# Reading a minibinder's interface with a DUF4440 protein

The starting design is an 83-residue minibinder built around three helices, and it has no reliably predicted way of sitting on its target, a DUF4440 domain-containing protein from Kineosporiaceae. All structures and effects here come from computed models and their comparison, not from measurement.

Target sequence: MTPCRHVLDPAAPDVGPADLDDVVARELALLDPAVRRSRARLEQLLDERFTEVGASGRTYDRGAVVALLLDEGATAAVPVADVEAAAVAPGAVLVTYLSDPAHRPARRSSLWRRGPDGWRLRHHQGTSVPGPDV

Starting binder: GRIELTEEQEEELLRRARRRYRELAARGIQNAGYLSELMDAVAEEYLGGNLPSDEDYLRIRRRFVRIVREERARSGLSSSSSQ

The predicted pose of the binder on its target:
Amino acid sequence: MTPCRHVLDPAAPDVGPADLDDVVARELALLDPAVRRSRARLEQLLDERFTEVGASGRTYDRGAVVALLLDEGATAAVPVADVEAAAVAPGAVLVTYLSDPAHRPARRSSLWRRGPDGWRLRHHQGTSVPGPDV
Amino acid sequence: GRIELTEEQEEELLRRARRRYRELAARGIQNAGYLSELMDAVAEEYLGGNLPSDEDYLRIRRRFVRIVREERARSGLSSSSSQ
């Protein structure tokens, strides 16, 4: 069970509670190993201009991320905590959460944009948090 | 700053990444996206703010993923749990 805090914005009236639920479900789908092994599912969730910033500061485009995920073959879903979805502008939702809190925690931000075919992830960045051993 | 890795630095980066993988795998930690982020974290720890060229980094990352896939194949994990 993943509790999620919704933050609505009167200045973004086109983004309602159902949209925030949809975006959170899509974010969590990207953490699912079955989705991460499917090119079709990944390409449906990632915007054409998607970018990601890795821990080293490198930016990866959509094609590079899809290829790396397909090669990796993950077998377990990523646990998350502190999930918040906020309407931040018309057609724009910011999702923030803590991934893998027990082992390799990272604070994550995902910017989702509404497109003609639904919500797609435009940008993702994670920042490592010092672990219990620090 | 951008740096050109020596062969020794590349091998050490891979050694650290492989060690970190084995430690996490022994604890049952196999999160989705795990290898990509593990390699990035190890590179940050070992090289600090001195980033390798894009070409070097991508080549080394592919080597790391191959090593892990080979280790998984020897342990049988990739064939039994993926379905």

Each trial mutates the incumbent, the best design so far, and is compared with it. Mutations always refer to the binder.

## 1. What do N31S, Y57F and V65A do together?

The variant is predicted to bind far more tightly and becomes the incumbent. It now has a credible pose: loop residue S31 hydrogen-bonds to target D100 and lies against R104. In helix 3, F57 rests on target R58 and Y60, and A65 on D71. Smaller side chains may let the surfaces approach, but no single mutation can take the credit.

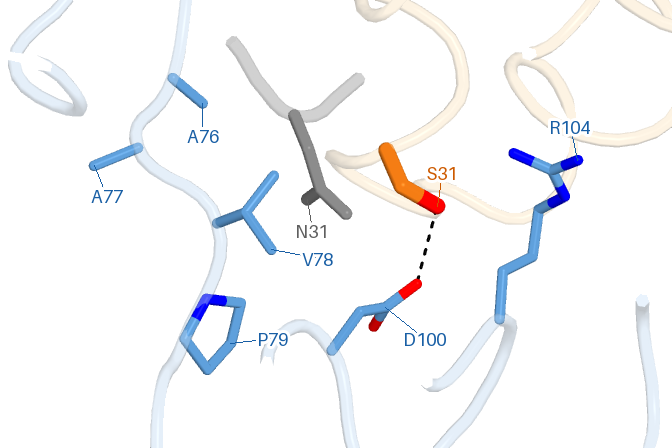
N31S near target A76, D100 and R104, with the old side chain gray, the new one orange and target residues blue. Throughout, dashed lines are the polar contacts of just the one model drawn; the text counts only contacts that most of the models share.

## 2. What happens with R62K in helix 3?

Predicted binding is tighter, and K62 is carried forward. Both arginine and lysine are positive, and both only graze target D71. Elsewhere, the binder's S31 backbone gains a hydrogen bond to target R104, while its R61 stops packing against target E72. The local contacts do not explain the gain.

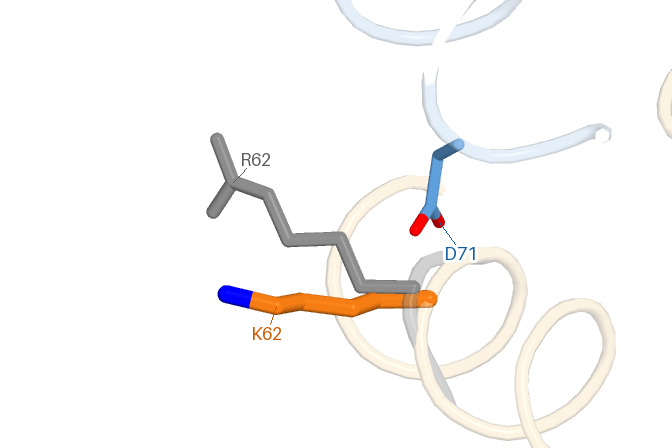
R62K beside target D71.

## 3. How does S36A fare in helix 2?

It is predicted to bind much more weakly, so serine stays. Serine only brushes target Y60 and L68, and alanine only brushes E72. Binder Q30 loses contact with target V78, and the S31 backbone bond to R104 disappears. The hydroxyl may help set the local geometry, since its direct contacts seem too slight to explain the loss.

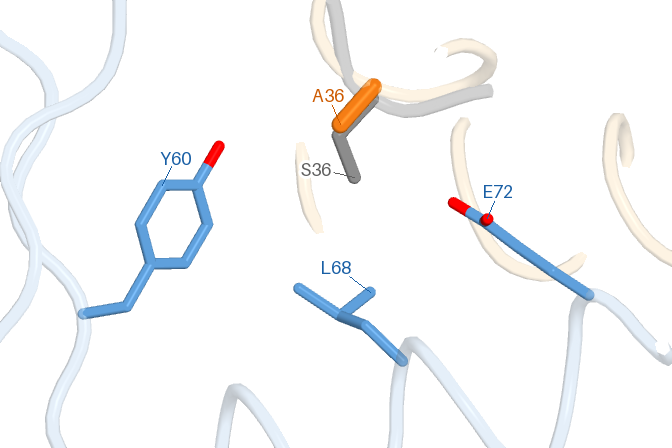
S36A with target Y60, L68 and E72.

## 4. What does R61H change in helix 3?

This design is predicted to bind more tightly and takes over as incumbent. Arginine forms salt bridges with target D71 and E72 and hydrogen-bonds to the L68 backbone. Histidine gives those up, packing against L68 and E72 and hydrogen-bonding to E72.

Its neighbours gain: binder K62 pairs with target D71, F57 reaches L68, and the S36 backbone bonds to E72, although I29 and Q30 lose some packing. The compact ring may let more of the binder settle against this target helix.

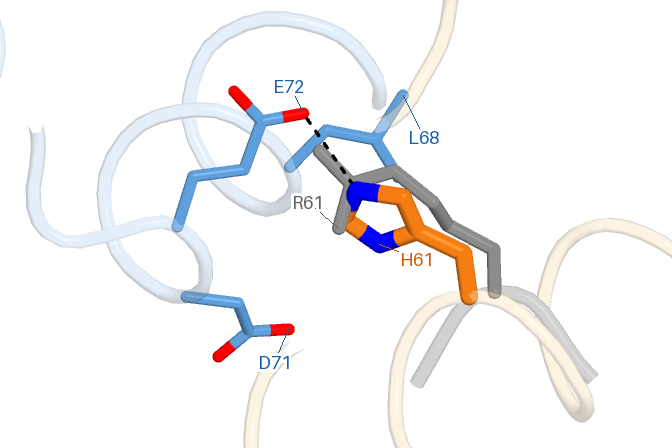
R61H among target L68, D71 and E72.

## 5. What follows from G33P in the loop?

The variant is expected to bind more weakly, and glycine remains. Where glycine just skims target E72, proline packs against V78 and D100 and makes a backbone hydrogen bond to R36. However, binder S31 stops packing on D100, and Y34 trades target V78 for R108. Proline's rigid backbone may displace these neighbours.

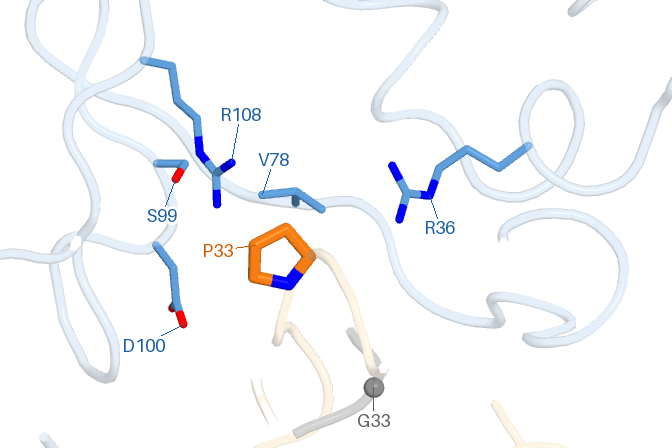
G33P with target R36, V78 and D100, the old binder laid onto the new pose.

## 6. What is the effect of P52Y before helix 3?

Predicted binding is far weaker, so the incumbent stands. Proline's backbone hydrogen-bonds to target R58. Tyrosine packs against that arginine instead, and the backbone bond passes to binder N50. Farther off, S31 loses its hydrogen bond to target D100. Proline probably holds this loop in a shape that suits the wider interface.

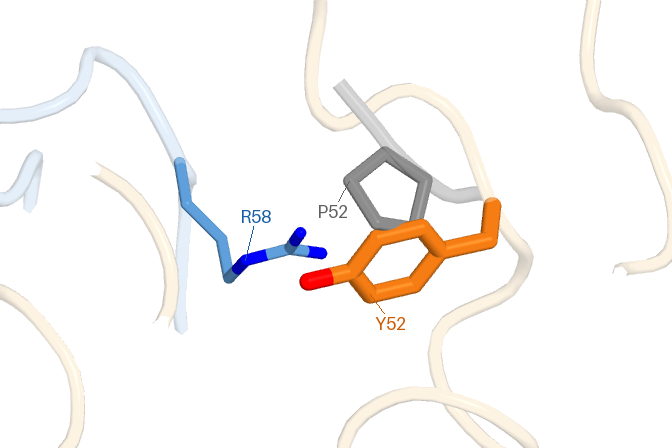
P52Y beside target R58.

## 7. What does the charge reversal E37K do?

It is predicted to bind more weakly and is dropped. In helix 2, E37 forms a salt bridge with target R108, packs against A55 and hydrogen-bonds to its backbone, despite lying near the acidic E52. Lysine loses these contacts and puts a positive charge near R108. The pairing with R108 apparently outweighs any repulsion from E52.

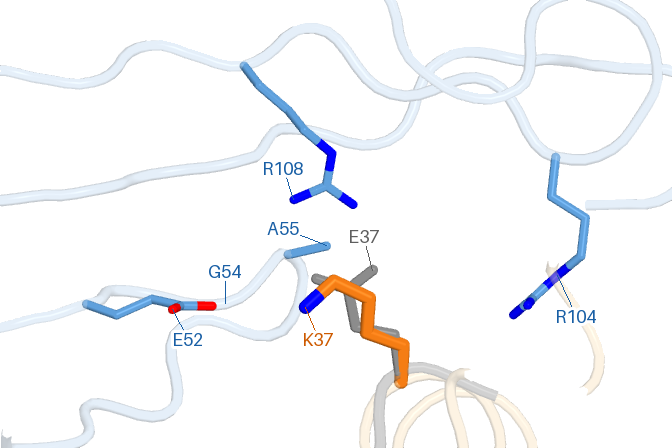
E37K with target E52, A55 and R108.

## 8. How do E37N, P52R and F57K fare together?

The variant is predicted to bind far more weakly and is discarded. It no longer has a dependable pose. The mutations remove the acid facing target R108, the proline bonding to R58 and the ring resting on R58, Y60 and L68. New positive charges near R58 could also repel it, but the causes cannot be separated.

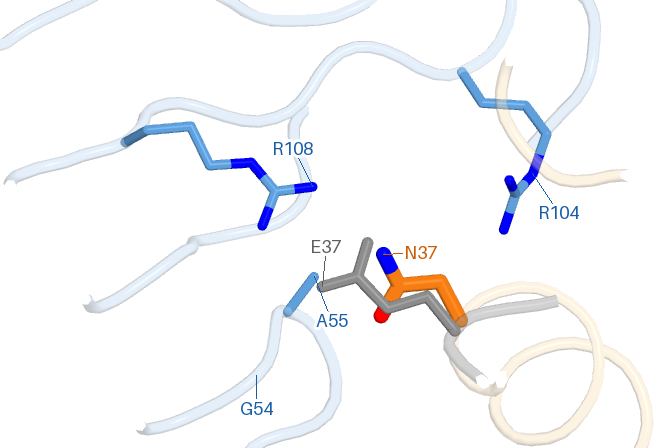
E37N near target A55 and R108, the variant laid onto the earlier design's pose.

## 9. What happens with D40M in helix 2?

Much weaker binding is predicted, and aspartate stays. D40 hydrogen-bonds to target S56 and forms a salt bridge with R58. Methionine only packs against S56, and binder E37 also loses its bond to the target A55 backbone. This polar patch seems to need more than hydrophobic contact.

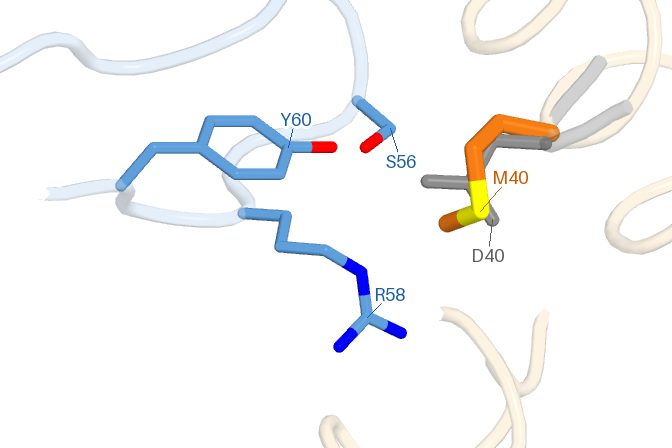
D40M with target S56, R58 and Y60.

## 10. And with D40N at the same position?

This variant is also predicted to bind more weakly, though less severely, and is set aside. Asparagine keeps the packing and hydrogen bond with target S56 but cannot form the salt bridge with R58. Taken with methionine, this suggests that both the hydrogen bond and the negative charge contribute.

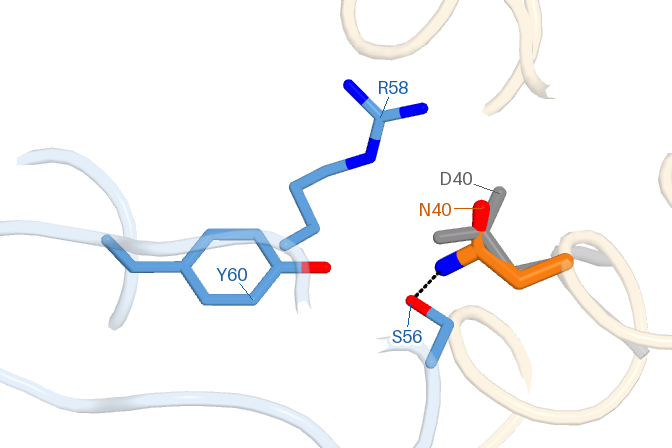
D40N with target S56, R58 and Y60.

## 11. What does L38F do in helix 2?

The model predicts weaker binding, so leucine is kept. Leucine lies against target R104, whose long side chain offers a partly nonpolar surface. Phenylalanine hardly reaches it, while binder S31 lets go of target D100 and the L35 backbone loses its bond to E72. The larger, flat ring may fit poorly.

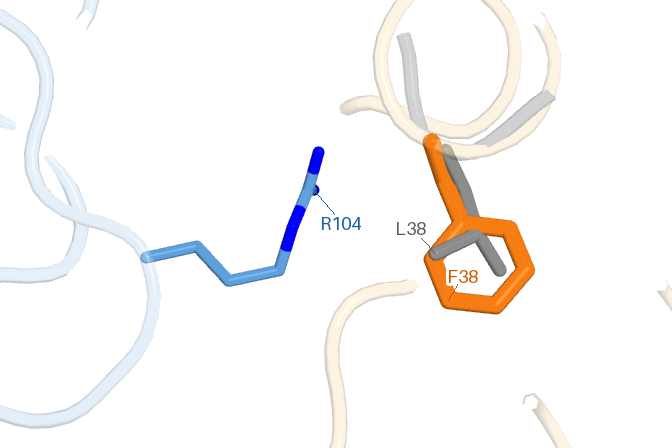
L38F beside target R104.

## 12. What comes of S31N, F57Y and E70R?

Together they are predicted to bind far more weakly, and none is kept. Back at its starting identity, N31 lies against target A76 and P79 instead of bonding to D100. Y57 keeps contact with target R58 but loses Y60 and L68. Position 70 has no lasting target contact either way. The two reversions are the likelier causes, though neither is isolated.

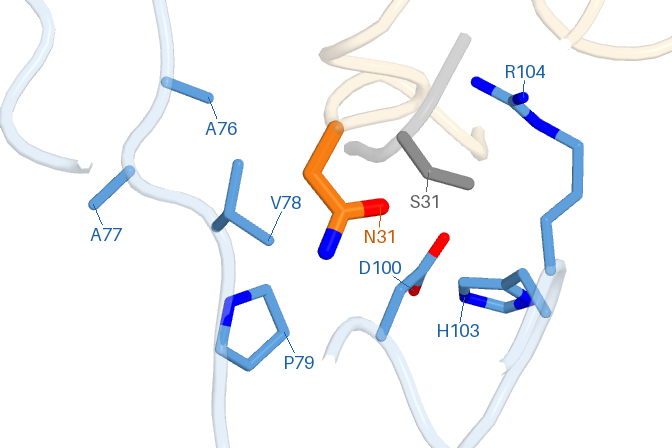
S31N with target A76, P79, D100 and R104.

## 13. How does E37M compare with the incumbent?

It is predicted to bind much more weakly, leaving glutamate in place. Methionine only brushes target A55, R104, R108 and S128, with no salt bridge or hydrogen bond. Since a neutral residue suffers even more than lysine, repulsion from R108 cannot be the whole story. Losing glutamate's polar contacts is the likely common cause.

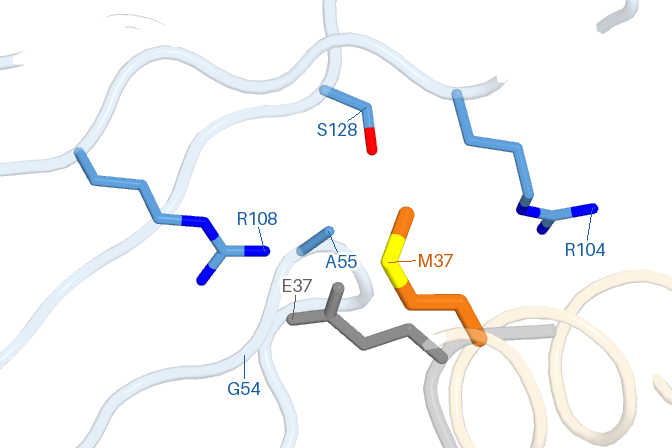
E37M among target A55, R104, R108 and S128.

## 14. What is the result of L35K in helix 2?

The prediction is far weaker binding, and leucine stays. L35 packs against target E72 and hydrogen-bonds to it through the binder's backbone. Lysine still packs there and bonds to E72's backbone, but forms no salt bridge, while binder S31 loses its hold on target D100. Leucine may help position the adjoining loop; a nearby acid does not guarantee that lysine will help.

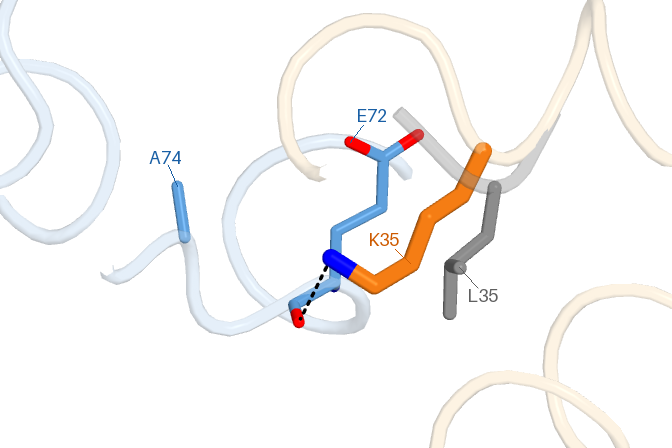
L35K with target E72 and A74.

## 15. What do L24N, Y34F and R72D do together?

The combination is predicted to bind more weakly and is not adopted. In helix 1, L24 packs against target D133, whereas asparagine only grazes H103. Loop residue Y34 lies against target R36 and V78; phenylalanine keeps V78 and exchanges R36 for L31 and R108. In helix 3, binder R72 hydrogen-bonds to the backbone of target E72 and G73, which aspartate fails to do. Any of these could contribute.

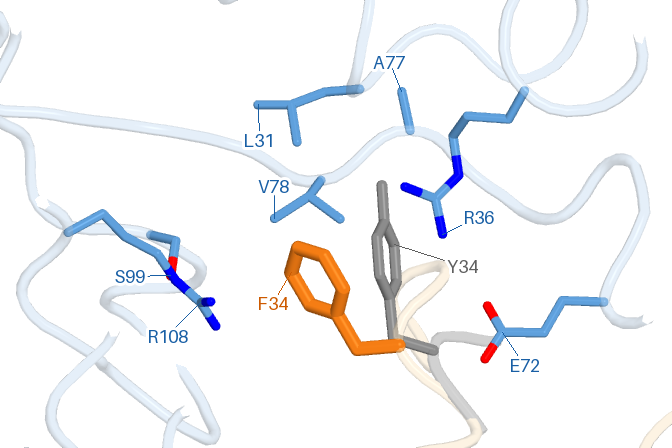
Y34F among target L31, R36, V78 and R108.

## 16. What does I29V change in the loop?

Predicted binding is about the same, so the incumbent keeps its isoleucine. Both branched side chains pack against target H103, suggesting that the extra carbon matters little. Binder S31 loses its contacts with target D100 here too, a caution against blaming that loss alone in other trials.

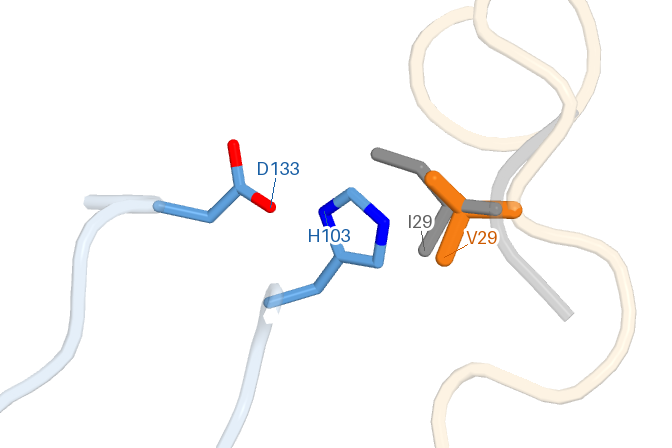
I29V with target H103 and D133.

## 17. How does L38H fare?

It is expected to bind more weakly and is not carried forward. Histidine packs against target R104 and adds a hydrogen bond to it, but binder L35 and R72 lose their hydrogen bonds with target E72. As with phenylalanine, a ring here may disturb the surrounding fit.

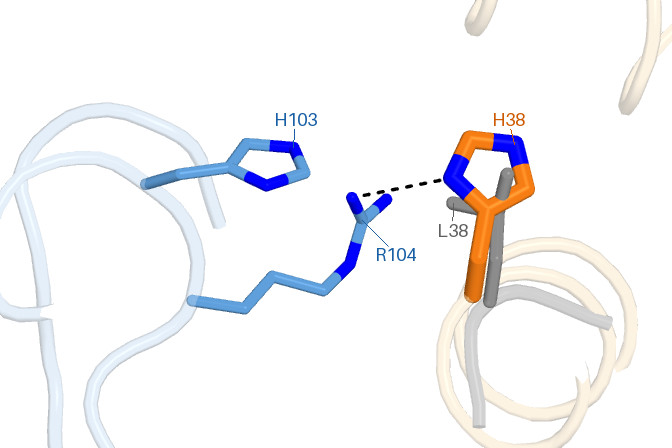
L38H with target H103 and R104.

## 18. What happens with L38V?

This variant is predicted to bind far more weakly, and leucine remains. The shorter valine scarcely meets target R104, while binder S31 loses D100 and Y34 loses V78. With both rings also disfavored, leucine's particular reach and shape seem to matter more than hydrophobicity alone.

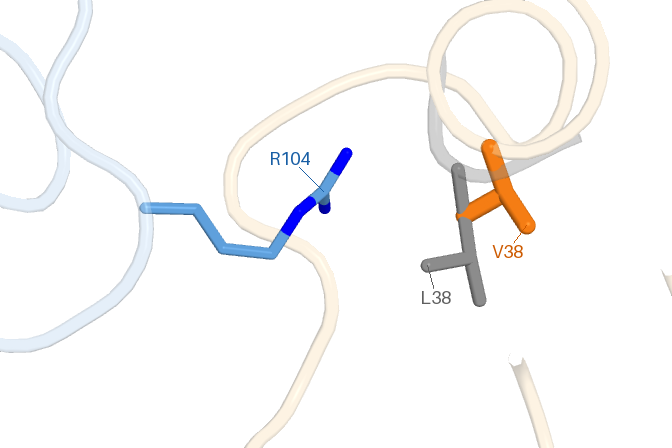
L38V beside target R104.

## What this target wants from a binder

The best design is the one from trial 4, carrying N31S, Y57F, R61H, R62K and V65A. It has a confidently modelled interface and is predicted to bind far more tightly than the start.

Final binder: GRIELTEEQEEELLRRARRRYRELAARGIQSAGYLSELMDAVAEEYLGGNLPSDEDFLRIHKRFARIVREERARSGLSSSSSQ

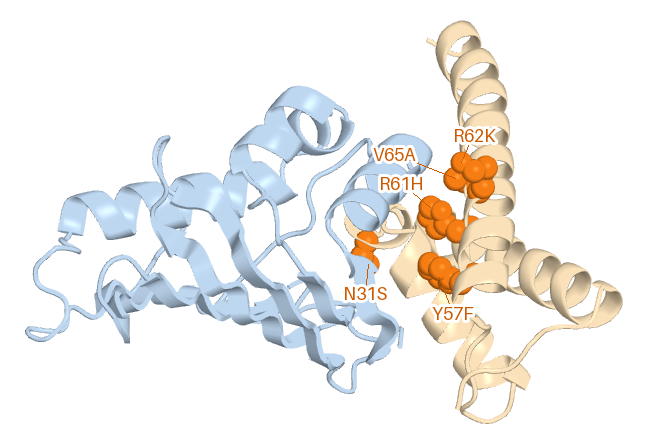
The final complex, with the target pale blue, the binder pale orange and side chains that differ from the start as orange spheres.

In helix 2, the predictions favor acids facing the target's arginines: E37 for R108, and D40 for R58 and neighbouring S56. They also favor leucine at 35 against target E72, leucine at 38 against R104, and serine at 36.

In helix 3, they favor histidine at 61 against target L68 and E72, and lysine at 62 beside D71. Binder F57 on the target's R58, Y60 and L68, A65 on D71, and loop residue S31 at D100 belong to the favored set, although none is tested alone. The loops do better with glycine at 33 and proline at 52, while position 29 accepts isoleucine or valine against target H103.

The predictions argue against neutralizing either acid, reversing the charge at 37, placing lysine at 35, or replacing L38 with a ring or valine. They also warn against judging a mutation by one new contact, since a local gain can come with losses across the interface.